Nanobody design against a response regulatory domain-containing protein

Target, a response regulatory domain-containing protein from Pseudomonadota: MPPFAGVRVLVVEDEGAIAMLIEEMLEDFGCEVVASVARLATARDEASAAHIDLAILDVNLAGERVFPVAEILRDRGIAFLFSTGYGASGVPVEFAGCPVLHKPFSENELLQRMTQALRR

Starting nanobody, numbered sequentially along the chain: QLQLVESGGGLVQAGGSMRLSCAASGTVSIIMMGWHRQAPGKQRELVARIGRRRTEYDDSVKGRFTISRDNTKNTVYLQMNSLKVEDTAVYYCAATVFVMDDGGEFEEYWGQGTQVTVSS

Predicted complex (target, then binder):
Amino acid sequence: MPPFAGVRVLVVEDEGAIAMLIEEMLEDFGCEVVASVARLATARDEASAAHIDLAILDVNLAGERVFPVAEILRDRGIAFLFSTGYGASGVPVEFAGCPVLHKPFSENELLQRMTQALRR
Amino acid sequence: QLQLVESGGGLVQAGGSMRLSCAASGTVSIIMMGWHRQAPGKQRELVARIGRRRTEYDDSVKGRFTISRDNTKNTVYLQMNSLKVEDTAVYYCAATVFVMDDGGEFEEYWGQGTQVTVSS
């Protein structure tokens, strides 16, 4: 039985190859990828309106910060986790308790961070 | 170290078909393979990408081109049908690998390209 059967996931990632990798891992977990978006404006639109159980948020989207999306999701009570580049931190203190996935990551690391995010 | 060798390009009449092949040699684990193209005076653009299960196509080639992968030969193929003059370009094979050296990172490798010319 897949660990997250039917969990609806928003993916926010600006690198197409990495987005596809994440989507394939999510499929292994039984998830439904409701949208995979690369731009802050599109991510804000999806975060505001879509039916989402969990979001995976790349901290830097083509030079812009993802935190306005996180604020929307928090206000809607939707779980999320951050994805960040090698050695980077820079998650604001208001999100300090949120799970963080450091690139590069394994399937097991993604699974663990999603579990943490959904428990909240 | 990874080397990519494209084959199959050449001259074809509009409406015709052509199949490109790209063989990867090396001992690294290839996560994704794909094809990009560069027409005269234009920037290189994605044509198609294939991971383990998912494919992605540029809108201009959907329904006409099919990407496929033979993992036993580390080879990616691009079947191009219903070719148009606008498909004329140098086609480059690309592969994305995960490198565990120094904390791990994704690296992208490129072939030297093969010319596809579609005549009216």
């Amino acid at each position: 039985m897949p660990p997250f059967a039917g969990v609806r996931v928003l993916v926010v990632e600006d690198e197409g190859a990495i987005a596809m990798l994440i989507e394939e891992m999510l499929e292994d977990f039984g998830c439904e990828v409701v949208a995979s978006v690369a731009r802050l404006a599109t991510a804000r639109d999806e975060a505001s309106a879509a039916h989402i159980d969990l979001a995976i948020l790349d901290v830097n989207l083509a030079g812009e910060r993802v935190f306005p999306v996180a604020e929307i999701l928090r206000d809607r009570g939707i779980a999320f986790l951050f994805s960040t580049g090698y050695g980077a931190s820079g998650v604001p203190v208001e999100f300090a308790g949120c799970p963080v996935l450091h690139k590069p990551f394994s399937e097991n690391e993604l699974l663990q961070r999603m579990t943490q995010a959904l428990r909240r | 170290q990874l080397q990519l060798v494209e084959s199959g390009g050449g001259l074809v009449q509009a409406g015709g078909s052509m199949r490109l092949s790209c063989a990867a040699s090396g001992t690294v684990s290839i996560i994704m393979m794909g094809w990009h193209r560069q027409a005269p005076g234009k920037q290189r653009e994605l044509v198609a990408r294939i991971g383990r299960r998912r494919t992605e196509y540029d809108d201009s080639v959907k329904g006409r081109f099919t990407i496929s992968r033979d993992n036993t030969k580390n080879t990616v193929y691009l079947q191009m049908n219903s070719l148009k003059v606008e498909d004329t370009a140098v086609y480059y094979c690309a592969a994305t690998v995960f490198v565990m050296d120094d904390g791990g990172e994704f690296e992208e490798y490129w072939g030297q390209g093969t010319q596809v010319t579609v005549s009216s």

All structures and binding effects here are computed, not measured, and may be mistaken.

1. The R49E variant, changed in CDR2, is predicted to leave the binder far less able to bind the target. R49 rests against target A17 and M20, whereas the glutamate candidate cannot be placed reliably on the target. The shorter side chain or the reversed charge could be responsible. R49 stays.

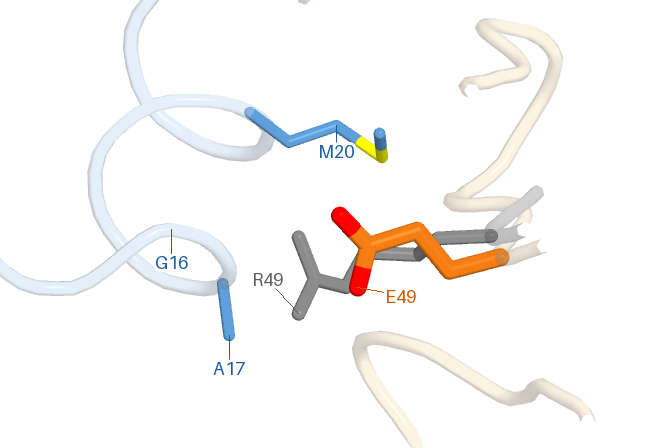
R49E beside target G16, A17 and M20, with the old side chain gray, the new one orange and target residues blue. Here and below, any dashes link polar atoms that lie close in one sampled model; a bond that most other predictions lack is treated as absent in the text.

2. R54F, also in CDR2, is expected to destabilize the complex severely. R54 lies along target M20, E23 and E24, forms salt bridges with E23 and E27, and hydrogen-bonds through its backbone to E24. No dependable binding geometry emerges with phenylalanine, plausibly because a neutral ring cannot pair with those acids. The change is dropped.

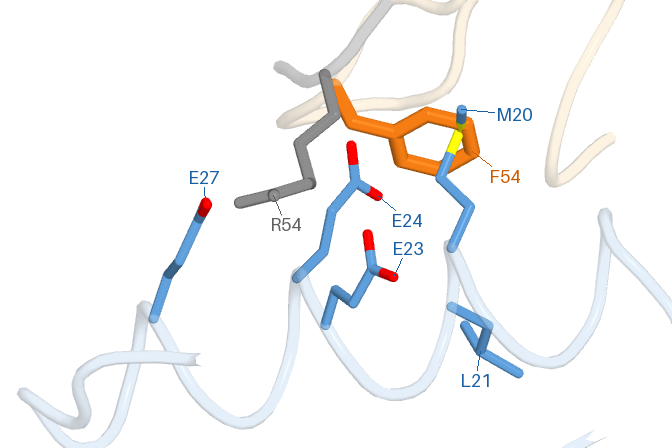
R54F laid onto the earlier design's pose, with target M20, L21, E23, E24 and E27.

3. Versus the best design so far, still the starting one, R53F binds far worse in the prediction. R53 in CDR2 pairs with target E27 and D28 and makes backbone-mediated hydrogen bonds with target E24. The candidate's placement is uncertain, but losing a positive charge beside this acidic stretch of helix is a likely cause. R53 is retained.

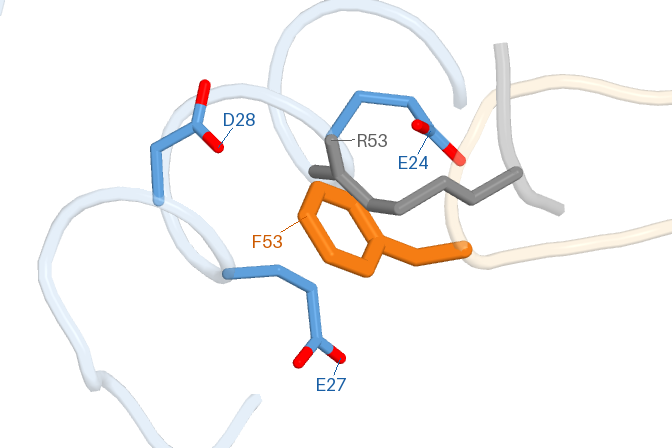
R53F with target E24, E27 and D28.

4. The CDR3 change F106W is predicted to leave the binder better able to bind. Phenylalanine touches target L21; tryptophan keeps that contact and also reaches helix residue I18 and loop residues K103, P104 and F105 of the target. The larger ring appears to span helix and loop, burying more nonpolar surface. W106 is carried forward.

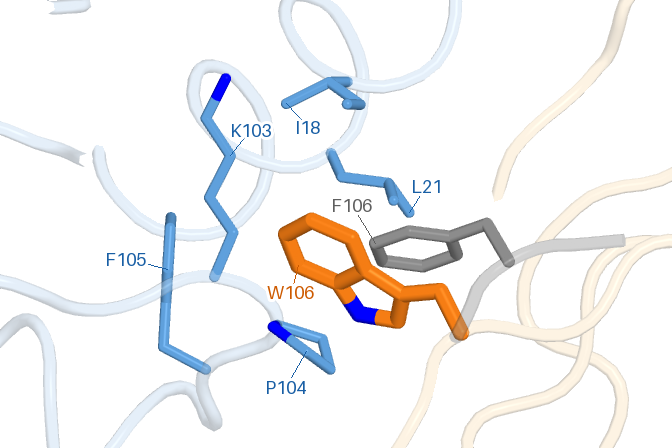
F106W with target I18, L21, K103, P104 and F105.

5. The computed outcome of R52L, in CDR2, is a much less stable complex. In the best design so far, R52 forms salt bridges with target E24, D28 and E107. Leucine preserves only the backbone hydrogen bond to E24, which suggests that the position needs a charged side chain as well. R52 stays.

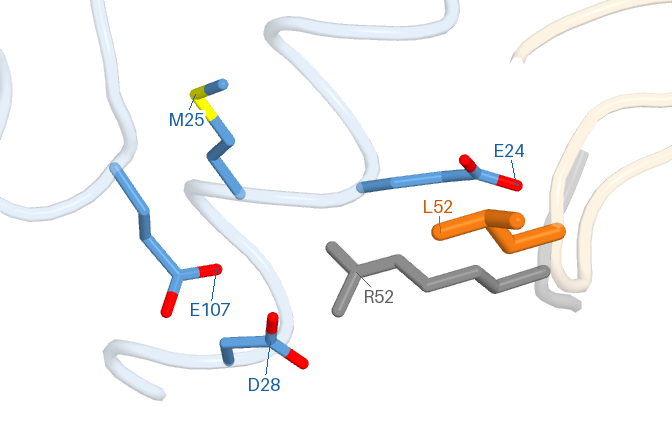
R52L with target E24, M25, D28 and E107.

6. Against the best design so far, T55I is predicted to bind about equally well. Threonine and isoleucine both merely graze target M20 from this CDR2 position, so the added hydrophobicity probably finds little to bury. The change is not adopted.

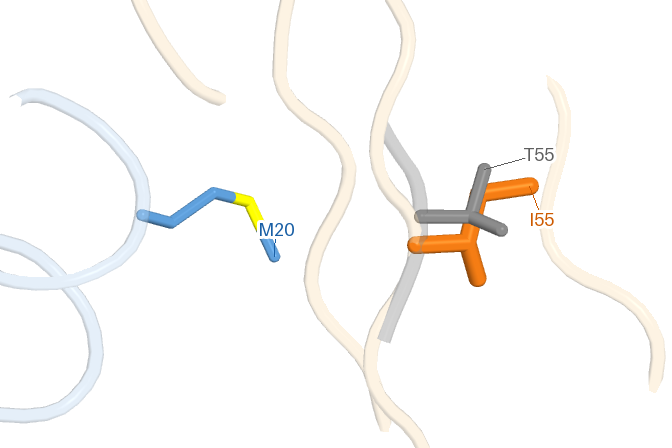
T55I with target M20.

7. The R49K variant is expected to be far less able to bind. Lysine keeps the positive charge and the contact with target M20, but loses target A17. Charge alone therefore seems insufficient, and arginine's reach and flat guanidinium group may be what fits this surface. Arginine remains.

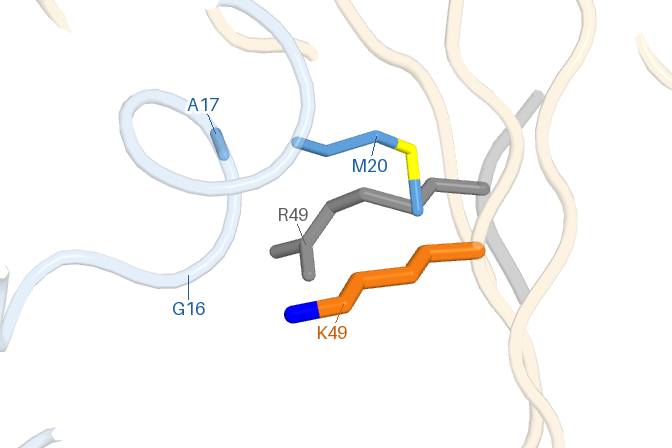
R49K with target G16, A17 and M20.

8. R54Y greatly destabilizes the modelled complex. As with phenylalanine, no trustworthy arrangement on the target is found. Tyrosine adds a hydroxyl to the ring, but that apparently cannot replace arginine's salt bridges to target E23 and E27. R54 is kept.

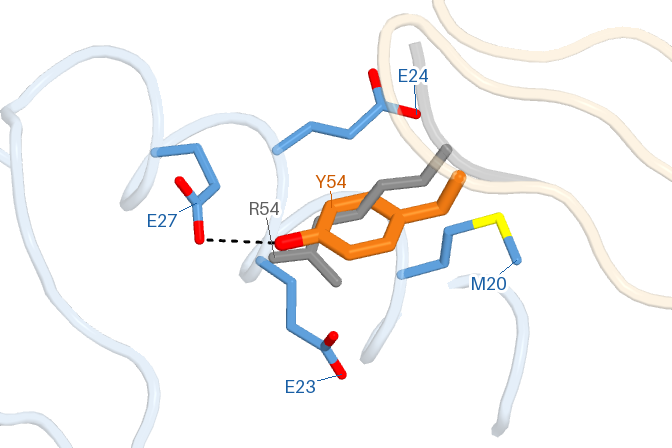
R54Y with target M20, E23, E24 and E27.

9. Compared with the best design so far, V28S in CDR1 has about the same predicted binding. Neither valine nor serine makes lasting contact with the target. Elsewhere, binder F98 loses touch with target P104 and binder W106 with target K103, at no evident cost. V28 stays.

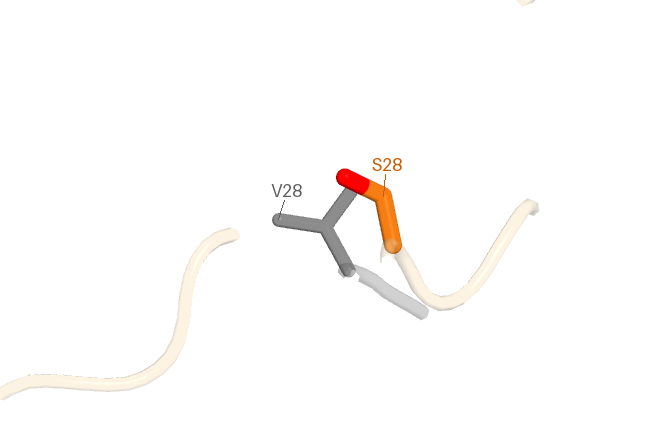
V28S, with no target residue near enough to be drawn.

10. The T55V candidate is predicted to be about as able to bind as the best design so far. Valine swaps threonine's hydroxyl for a methyl group and still only brushes target M20. Together with T55I, this suggests that polarity matters little here, at least among beta-branched residues. T55 remains.

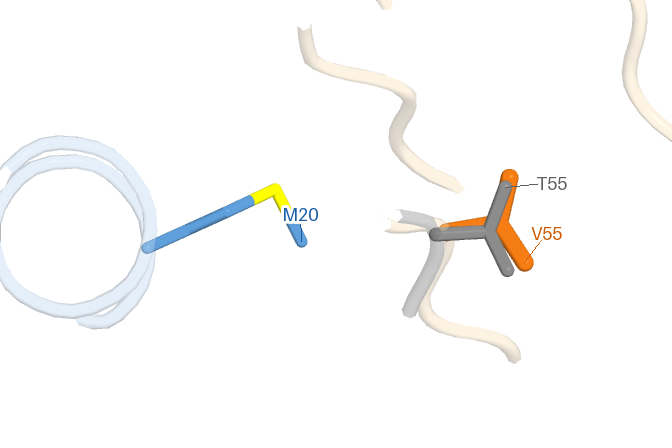
T55V with target M20.

11. R52K leaves the computed stability of the complex roughly unchanged. Lysine holds the backbone hydrogen bond to target E24 and the salt bridge to target D28, while giving up those to E24 and E107. Set beside R52L, this implies that a positive charge reaching D28 may be enough. With nothing gained, R52 is retained.

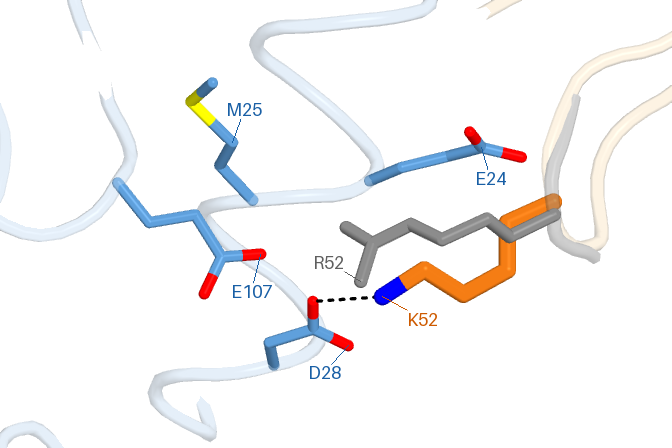
R52K with target E24, M25, D28 and E107.

12. Versus the best design so far, T96F in CDR3 is predicted to bind far better. Threonine has no consistent contact with the target, whereas phenylalanine settles against target A17 and I18. The ring probably covers nonpolar helix surface that the small polar residue cannot reach, outweighing the lost contact between binder I31 and target L21. F96 is carried forward with W106.

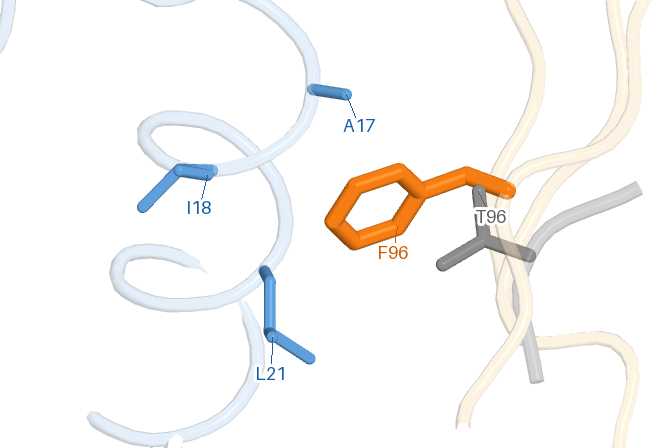
T96F with target A17, I18 and L21.

13. The R49L variant is expected to leave the binder much less able to bind. Arginine now touches target G16, A17 and M20, and leucine keeps A17 and M20. Binder R54, F96 and F98 also lose packing against target E24, I18 and P104, respectively. New contacts from binder I31, R53 and E56 to target L21, E24 and M20, in that order, seem not to compensate. R49 may help seat the wider interface, and it stays.

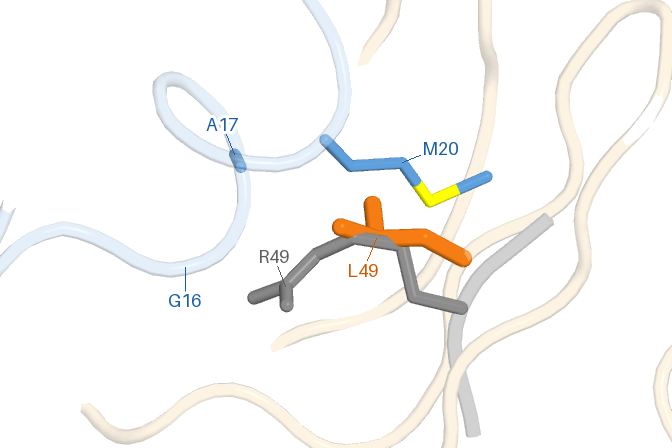
R49L with target G16, A17 and M20.

14. The predicted outcome of W106F, a return to the starting residue, is a strongly destabilized complex. Phenylalanine retains target L21 and P104 but loses I18, K103 and F105. The larger ring thus appears to matter even with binder F96 in place, and W106 is kept.

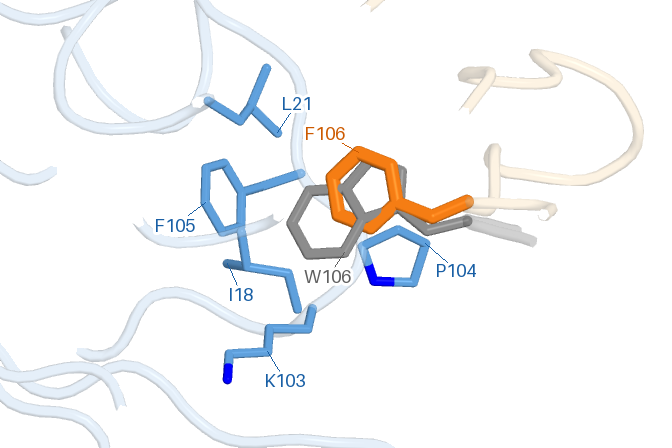
W106F with target I18, L21, K103, P104 and F105.

15. Relative to the best design so far, M32V in CDR1 binds better in the model. Methionine contacts target A17, M20 and L21, and valine keeps A17 and M20. Binder I31 regains target L21, while binder R49 loses target A17. These exchanges do not clearly explain the gain, though a compact, less flexible side chain may fit more easily. V32 joins F96 and W106.

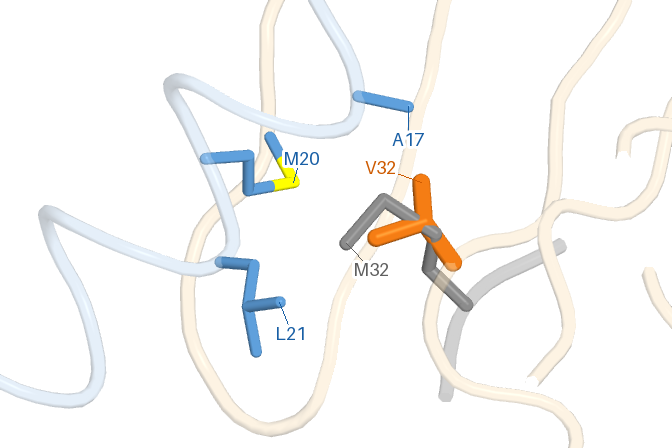
M32V with target A17, M20 and L21.

16. The CDR3 variant E105P is predicted to be far less able to bind. Glutamate lies against target Y86, while proline meets target P104 and F105 instead. Binder R52 loses its packing with target E24 and its salt bridge to target E107. Binder V32 trades target A17 for L21, and binder I31 and R49 pick up target E24 and A17, respectively. Proline's constrained backbone may reshape the loop and shift the whole binder. E105 is retained.

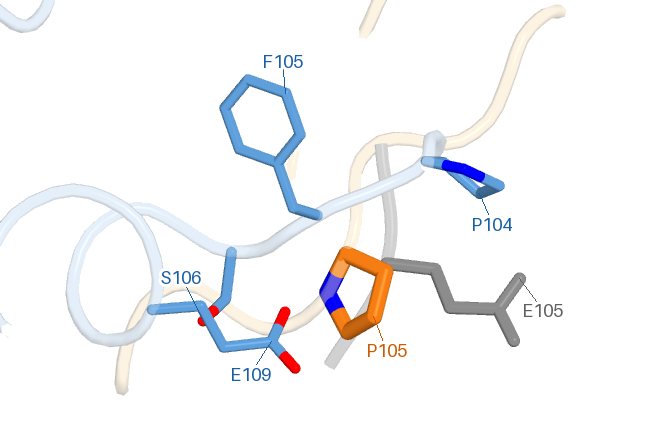
E105P, with the old binder laid onto the new pose, beside target P104, F105, S106 and E109.

The best design overall combines M32V, T96F and F106W. It is predicted to bind far better than the starting nanobody, and its interface is modelled with confidence.

Final sequence: QLQLVESGGGLVQAGGSMRLSCAASGTVSIIVMGWHRQAPGKQRELVARIGRRRTEYDDSVKGRFTISRDNTKNTVYLQMNSLKVEDTAVYYCAAFVFVMDDGGEWEEYWGQGTQVTVSS

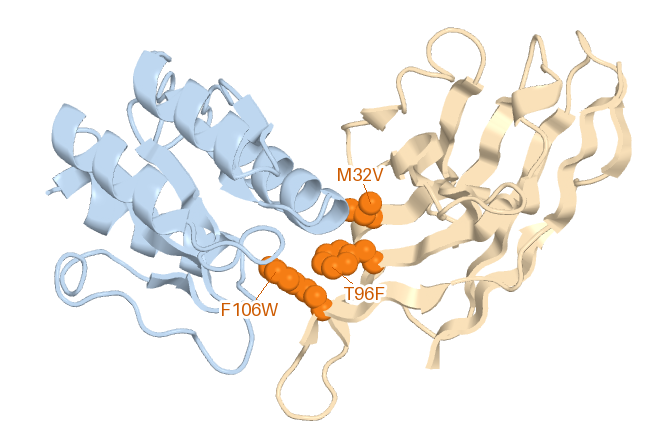
The whole final complex, with the target pale blue, the binder pale orange and the side chains that differ from the start as orange spheres.

The predictions favor a binder that brings positive charge to the target's acidic E23, E24, E27 and D28. Binder R52, R53 and R54 supply it, along with backbone hydrogen bonds to target E24. Lysine is tolerated at binder position 52, but leucine there and the aromatic residues tried at 53 and 54 are strongly disfavored. Binder position 49, facing target G16 and M20, favors arginine over glutamate, lysine and leucine alike, probably for its shape and reach.

On the target's nonpolar surface, the predictions favor large aromatic side chains from CDR3: phenylalanine at binder position 96 against target A17 and I18, and tryptophan at 106 between target I18, L21 and the K103 to F105 loop. At binder position 32, compact valine is preferred to methionine beside target A17 and M20. Binder I31, F98 and E105 complete the interface at target L21, P104 and Y86, respectively. The changes tried at binder positions 28 and 55 make little predicted difference. The models argue against removing the positive charges of CDR2, shrinking W106 or placing proline at binder position 105.